# Side-chain changes in a minibinder against a TerB family protein

The target was a TerB family tellurite resistance protein from a Sphingobacteriaceae bacterium, possibly a single domain of it.

Target sequence: MFRKDYLQRQFEEFGKVLATILGFKKSGDMQSFENEIEKAVKTFTALELDALLKMDLESFEKMVKHNETLRPDQIKILADLFYERSFVFDKQEQAEDMKDMLSRAYFLYKRYTQELTANEFNLEVNYRLQMITEIIHQPNLQ

Starting design, an 85-residue minibinder: SRLDRLAEAILALRDDRESEAEYKAFEGLQRVYDLLRGSEGRIDEILREHENDPSVRYARRLMDAESPEEARRIYAEMVEEVRRQ

Co-folded model of the target and the binder:
């Protein structure tokens, strides 16, 4: 009961923050977009975005696996934020930076789906997993 | 299929979550998709059983929308109803 109430409150709080982030993306205010993502990572996961980005992919995956305080909802929140952040690199035609960020989001989304019961399905997460796989394996030739 | 149409409509709206009401509407639609996905032969029965849930009523309309413009109008109506709650 108390656990469900806490999860519902975090869901509602992140929904507001995600709406703000998507609004900045839509308006093209990329400085505010980046700042709000950095703030959201700290607020919802207690991690620091710049510290996470300094890790290579293997180190990042190890940290997530060994972090005993990250809940499944926080893993999804972080995945959502990394997914949205990858959008910056697509606009700047920085394909390798985009693929790196999407690989991190992919790992997090996979971890999140492992926490779902057999009767649970998240349409958006499954769509993103498929899309990221296609992007990562896309050749960089024109 | 009707479920494929619903999934396509929901995914097309994924970037239209600039407000709390839009976020709640989108999440409600995803929950309805999840409810229906394993029961394709019983969709109409399930929709009737849950017709008092606004998300179910709007998902039904999205499944039957004939254009992206109609789907966005339906979503806008849903968002307005959510905001009044």
């Amino acid at each position: 009961m108390f656990r469900k109430d806490y999860l519902q409150r975090q869901f509602e709080e992140f929904g507001k923050v995600l709406a703000t982030i998507l609004g900045f993306k839509k308006s093209g205010d990329m400085q505010s977009f980046e700042n709000e993502i950095e703030k959201a990572v700290k607020t919802f996961t207690a991690l620091e975005l710049d510290a996470l980005l300094k890790m290579d992919l293997e180190s990042f995956e190890k940290m997530v696996k060994h972090n005993e305080t990250l809940r499944p909802d926080q893993i999804k929140i972080l995945a959502d934020l990394f997914y949205e952040r990858s959008f910056v690199f697509d606009k700047q035609e920085q394909a390798e930076d985009m693929k790196d960020m999407l690989s991190r989001a992919y790992f997090l989304y996979k971890r999140y789906t492992q926490e779902l019961t057999a009767n649970e399905f998240n349409l958006e997460v499954n769509y993103r997993l498929q899309m990221i796989t296609e992007i990562i394996h896309q050749p960089n030739l024109q | 299929s009707r479920l494929d149409r619903l999934a396509e409509a929901i995914l097309a709206l994924r970037d239209d979550r600039e407000s709390e009401a839009e976020y709640k509407a989108f999440e409600g639609l995803q929950r309805v998709y999840d409810l229906l996905r394993g029961s394709e032969g019983r969709i109409d029965e399930i929709l009737r059983e849950h017709e008092n849930d606004p998300s179910v009523r709007y998902a039904r309309r999205l499944m039957d929308a004939e254009s992206p413009e109609e789907a966005r109008r339906i979503y806008a109506e849903m968002v307005e109803e959510v905001r009044r709650q």

All structures and outcomes here were computed from predicted complexes, and none was measured.

The starting design met the target with its first two helices and adjoining loops. On helix 1, binder residues A7, I10 and L11 gathered around target L123, while L11 and R14 touched target Y127. The charged loop that followed formed salt bridges, from binder D16 and E18 to target K26 and from binder R17 to target E124.

Helix 2 ran across the site. Near its beginning, binder Y23 and E27 lay against target F11. Farther along, binder Q30, Y33 and D34, with R37 just past the helix, met the target stretch from F121 to E124.

Each variant made one change to the binder and was compared with the running best, initially the starting design.

## Variant 1: E18D

Binder E18, in the loop between the helices, touched target G23 and K26 and formed a salt bridge with that lysine. Shortening it to aspartate made the modelled interaction stronger, and E18D entered the running best.

D18 kept the salt bridge and now met target L22 in place of G23. The shorter acid may have let the loop sit more snugly while preserving the charge pair.

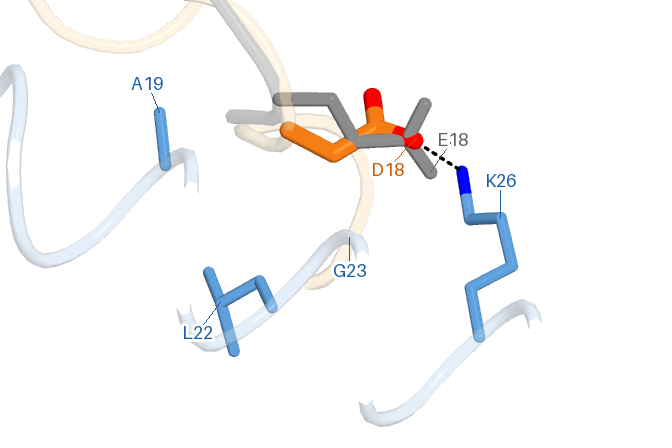
Binder change E18D beside target A19, L22, G23 and K26, with the old side chain gray, the new one orange and target residues blue. The close-ups each come from a single predicted structure, whose polar contacts are dashed; some don't hold up in repeat predictions, and the text doesn't count them.

## Variant 2: D34N

On helix 2, binder D34 rested against target F121 and hydrogen-bonded to its backbone. With asparagine there, predicted binding was weaker, so D34 stayed.

N34 made the same contacts, and binder D15 even gained a salt bridge with target K25, so the contacts do not explain the loss. One possibility is that a charged carboxylate accepts a backbone hydrogen bond better than a neutral amide.

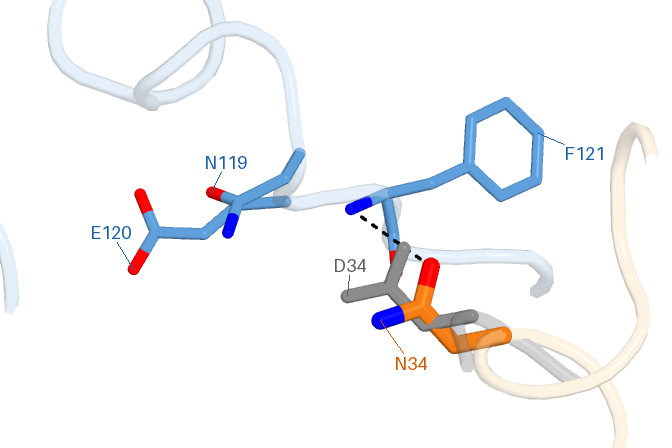
Binder change D34N with target N119, E120 and F121.

## Variant 3: D18M

Methionine replaced binder D18, which touched target L22 and paired with target K26. The variant underperformed in silico by a wide margin and was dropped.

The complex could no longer be placed reliably, leaving no new contacts to interpret. Methionine cannot form a salt bridge, which suggests that an acid facing K26 helped position this loop.

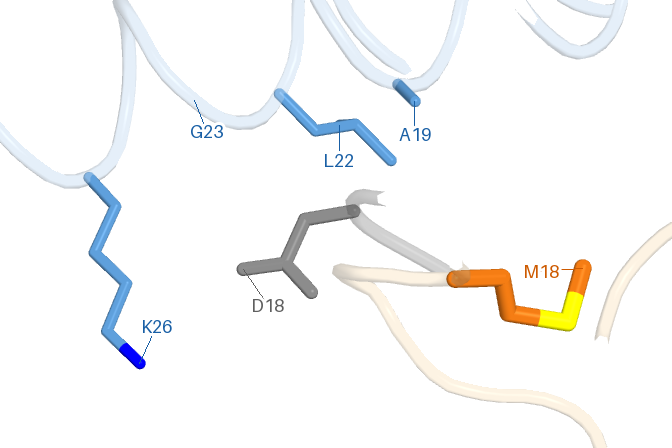
Binder change D18M near target A19, L22, G23 and K26.

## Variant 4: Y23R

In the running best, binder Y23 on helix 2 lay over target G15 and L18. Exchanging it for arginine was computed to be highly unfavorable, and the tyrosine was retained.

No trustworthy binding arrangement emerged. A glycine in a helix leaves a shallow surface that a flat ring can cover, and a flexible, charged arginine was probably a poor substitute on this nonpolar patch.

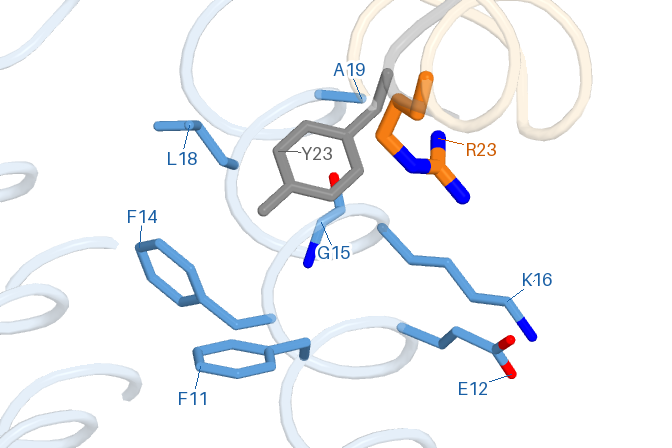
Binder change Y23R with target F11, E12, F14, G15, K16, L18 and A19.

## Variant 5: D34E

Binder D34, with its contact and backbone hydrogen bond to target F121, was lengthened to glutamate. This variant outperformed the running best in silico, so D34E was carried forward alongside E18D.

E34 preserved both interactions and also reached target E120. The extra methylene probably added contact surface while keeping the carboxylate that asparagine had lacked.

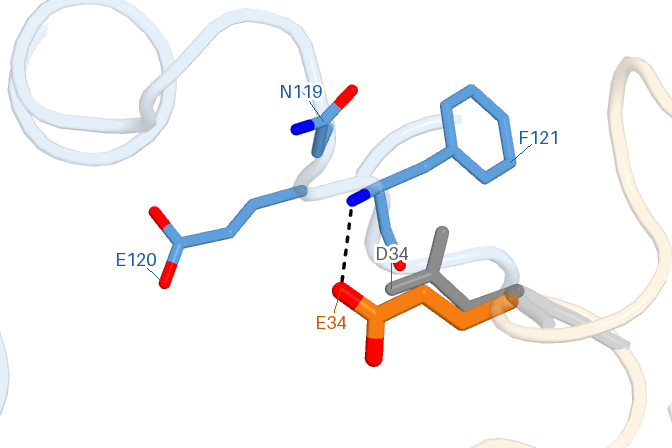
Binder change D34E beside target N119, E120 and F121.

## Variant 6: R17S

Binder R17, in the loop, formed a salt bridge with target E124 but also lay near the positive charge of target R128. Serine in its place made predicted binding much weaker, and the change was discarded.

The binder's position became uncertain. Serine has neither the reach nor the charge to pair with E124, and that pairing was likely worth more than any relief from repulsion by R128.

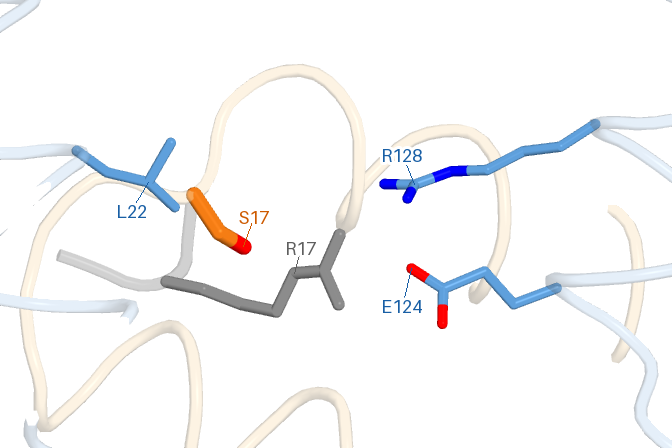
Binder change R17S with target L22, E124 and R128.

## Variant 7: Y33E

Binder Y33, on helix 2, contacted both target F121 and L123. When it became glutamate, the modelled interaction weakened sharply, leaving the running best unchanged.

E33 touched only L123, and neighboring binder E34 lost its hydrogen bond to the F121 backbone. A charge between hydrophobic side chains is costly to shield from water, and here it seems to have disturbed the adjacent polar contact too.

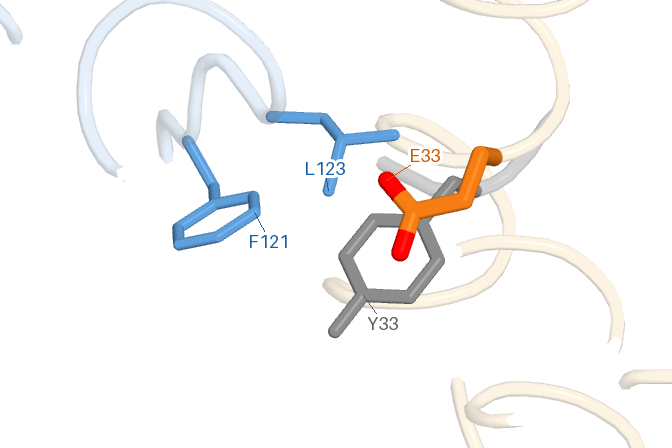
Binder change Y33E next to target F121 and L123.

## Variant 8: Q30E

Binder Q30, also on helix 2, hydrogen-bonded to the backbone of target E124. Glutamate, similar in shape but charged, was computed to be strongly unfavorable and was not kept.

The hydrogen bond survived, but E30 brought a negative charge close to the E124 side chain, while binder E27 no longer sat near that residue. Repulsion is the likely cause: a neutral amide can reach this backbone without that penalty.

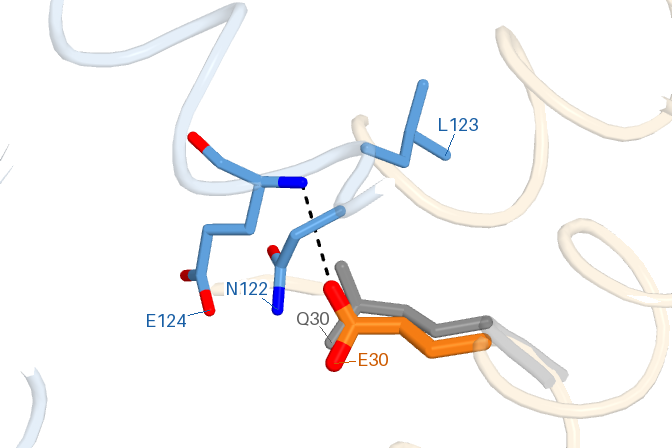
Binder change Q30E with target N122, L123 and E124.

## Variant 9: Y23S

Binder Y23, now covering target F11, G15 and L18, was cut back to serine. Predicted binding fell steeply, so tyrosine remained.

S23 only grazed G15, and binder E27 again ceased to lie near target E124. Together with the arginine result, this suggests that the patch needed a broad, largely nonpolar side chain, which neither a small polar residue nor a long charged one supplied.

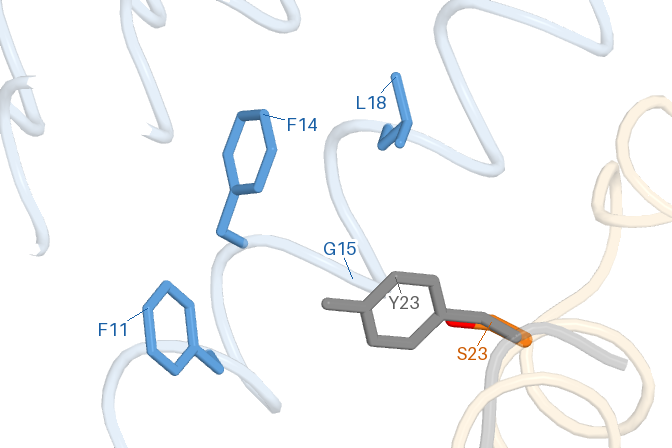
Binder change Y23S near target F11, F14, G15 and L18.

## Variant 10: R37Q

Binder R37, in the loop after helix 2, leaned against target F121. The glutamine variant underperformed in silico and was set aside.

Q37 made only marginal contact with the ring. Arginine's long chain and flat, positive end can both lie against an aromatic face, and the shorter glutamine probably covered too little of it.

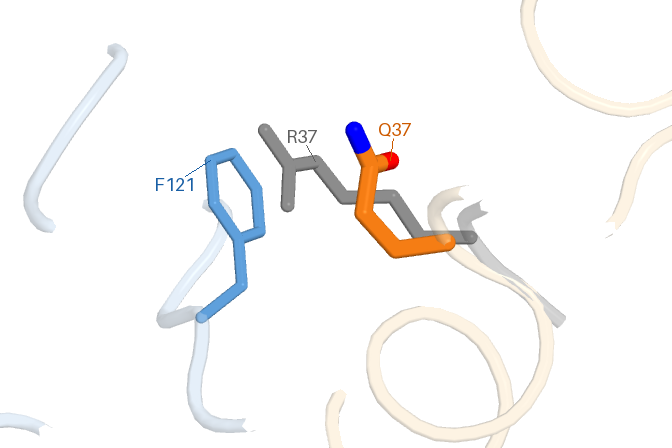
Binder change R37Q beside target F121.

## Variant 11: R37A

The same binder arginine, resting on target F121, was next reduced to alanine. The modelled interaction became far weaker, and R37 was kept.

A37 had no consistent contact with the target. Binder E34 picked up a contact with target N122 but lost its hydrogen bond to the F121 backbone. The progression from arginine through glutamine to alanine suggests that reach mattered, both for covering F121 and perhaps for steadying E34.

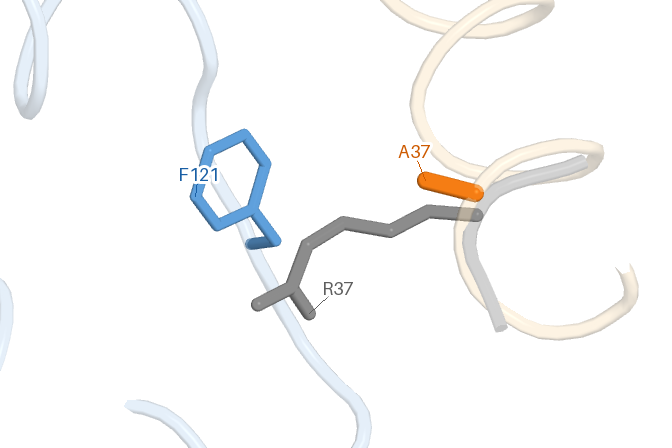
Binder change R37A beside target F121.

## Variant 12: A7G

On helix 1, the methyl group of binder A7 touched target L123. Removing it with a change to glycine was computed to be unfavorable, so alanine stayed.

G7 scarcely reached L123. The loss of a small hydrophobic contact could account for this, and glycine's tendency to loosen helices may have contributed.

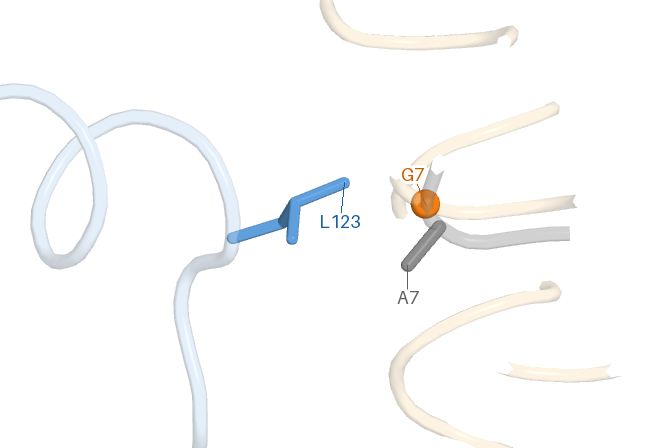
Binder change A7G next to target L123.

## Variant 13: Y33L

Leucine was tried in place of binder Y33, whose ring met target F121 and L123. The variant fell far short of the running best in silico and was rejected.

Its placement on the target was too uncertain to read contacts from. Hydrophobic character alone was evidently insufficient in this design, and side-chain shape may have mattered as well.

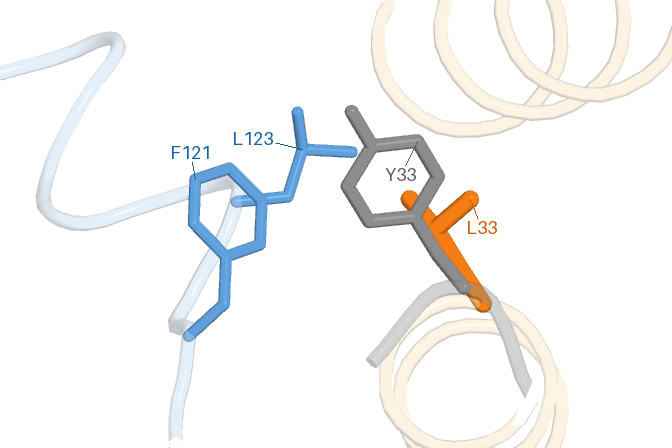
Binder change Y33L with target F121 and L123.

## Variant 14: D18E

Binder D18, touching target L22 and salt-bridged to target K26, was returned to glutamate, this time with E34 present. Predicted binding was weaker, and the running best kept D18.

E18 still paired with K26 but no longer touched L22. This mirrored the first variant and supported the idea that the shorter acid fitted the loop's position better.

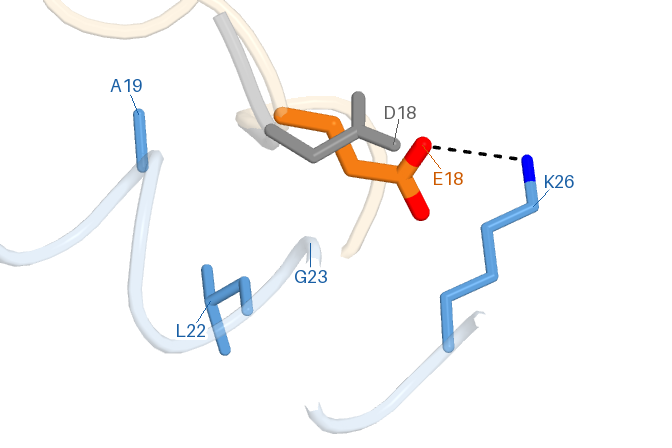
Binder change D18E near target A19, L22, G23 and K26.

## Variant 15: E22A

Binder E22, on helix 2, had no lasting contact with the target. Replacing it with alanine made the modelled interaction much stronger, and E22A joined E18D and D34E in the running best.

A22 did not engage the target either, but contacts shifted elsewhere. Binder D15 gained a salt bridge with target K25 while also nearing the negative charge of target E84, and binder R17 came against target L18. Binder R14 lost its hydrogen bond and contact with target Y127, and binder D18 stopped resting against target K26.

These mixed shifts do not clearly explain the gain. Alanine favors helices, and removing a charge may have helped the nearby loop settle differently, so the effect was probably indirect.

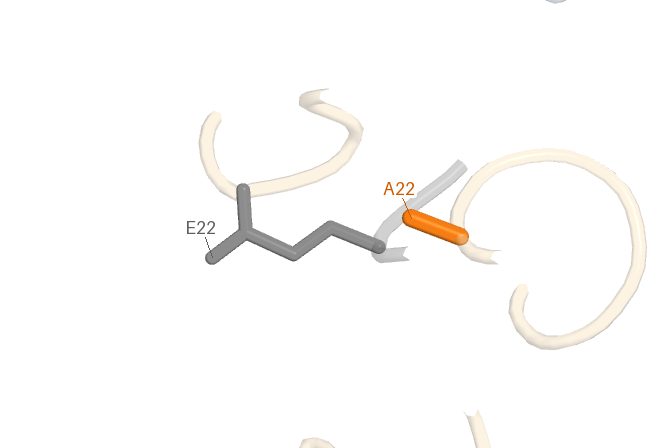
Binder change E22A, with no target residue close enough to be drawn.

## Variant 16: Y33I

Binder Y33, still against target F121 and L123, was changed to isoleucine. Predicted binding was essentially unchanged, and the running best kept tyrosine.

I33 maintained contact with both residues, so an aromatic ring was not essential here. Isoleucine branches closer to the backbone than leucine and may have fitted better. However, only isoleucine was tried with A22 present, so shape cannot be singled out as the reason.

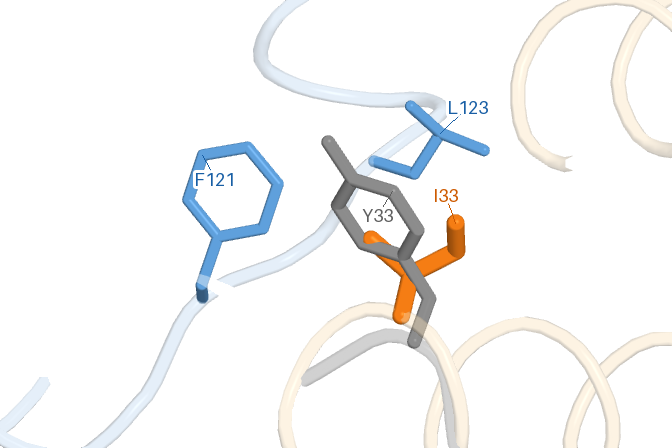
Binder change Y33I with target F121 and L123.

## The final design

The best design overall combined E18D, E22A and D34E. Its predicted binding was much stronger than that of the starting design, and its interface was modelled with confidence.

Final sequence: SRLDRLAEAILALRDDRDSEAAYKAFEGLQRVYELLRGSEGRIDEILREHENDPSVRYARRLMDAESPEEARRIYAEMVEEVRRQ

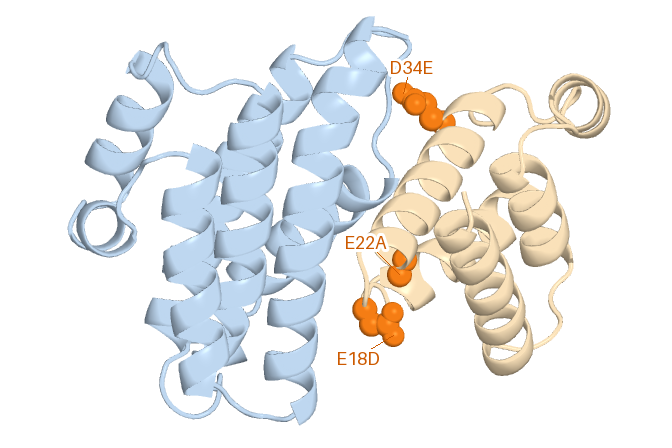
The whole final complex, with the target pale blue, the binder pale orange and the side chains that differ from the start as orange spheres.

## What this target wants from a binder

The predictions favor good coverage of two hydrophobic regions. At target F11, F14, G15 and L18, they favor a broad ring like binder Y23 over serine or arginine. Around target F121 and L123, they favor alanine over glycine at binder position 7, a long arginine at 37, and tyrosine or isoleucine at 33, where glutamate and leucine fared poorly. Binder I10 and L11 also contacted L123 but were never varied.

Along the target backbone, the predictions favor glutamate at binder position 34 for the hydrogen bond to F121, and neutral glutamine at 30 for the one to E124. The side chain of target E124 appears best met by a positive partner such as binder R17, with no added acid close by.

At binder position 18, aspartate was favored over glutamate and methionine, although its pairing with target K26 was seen before E22A and was not evident in the final model. At position 22, outside the contact surface, the predictions favor alanine over glutamate. The main things to avoid are shrinking the side chains that cover hydrophobic patches, putting charges on those patches, and stripping the charge from binder position 17.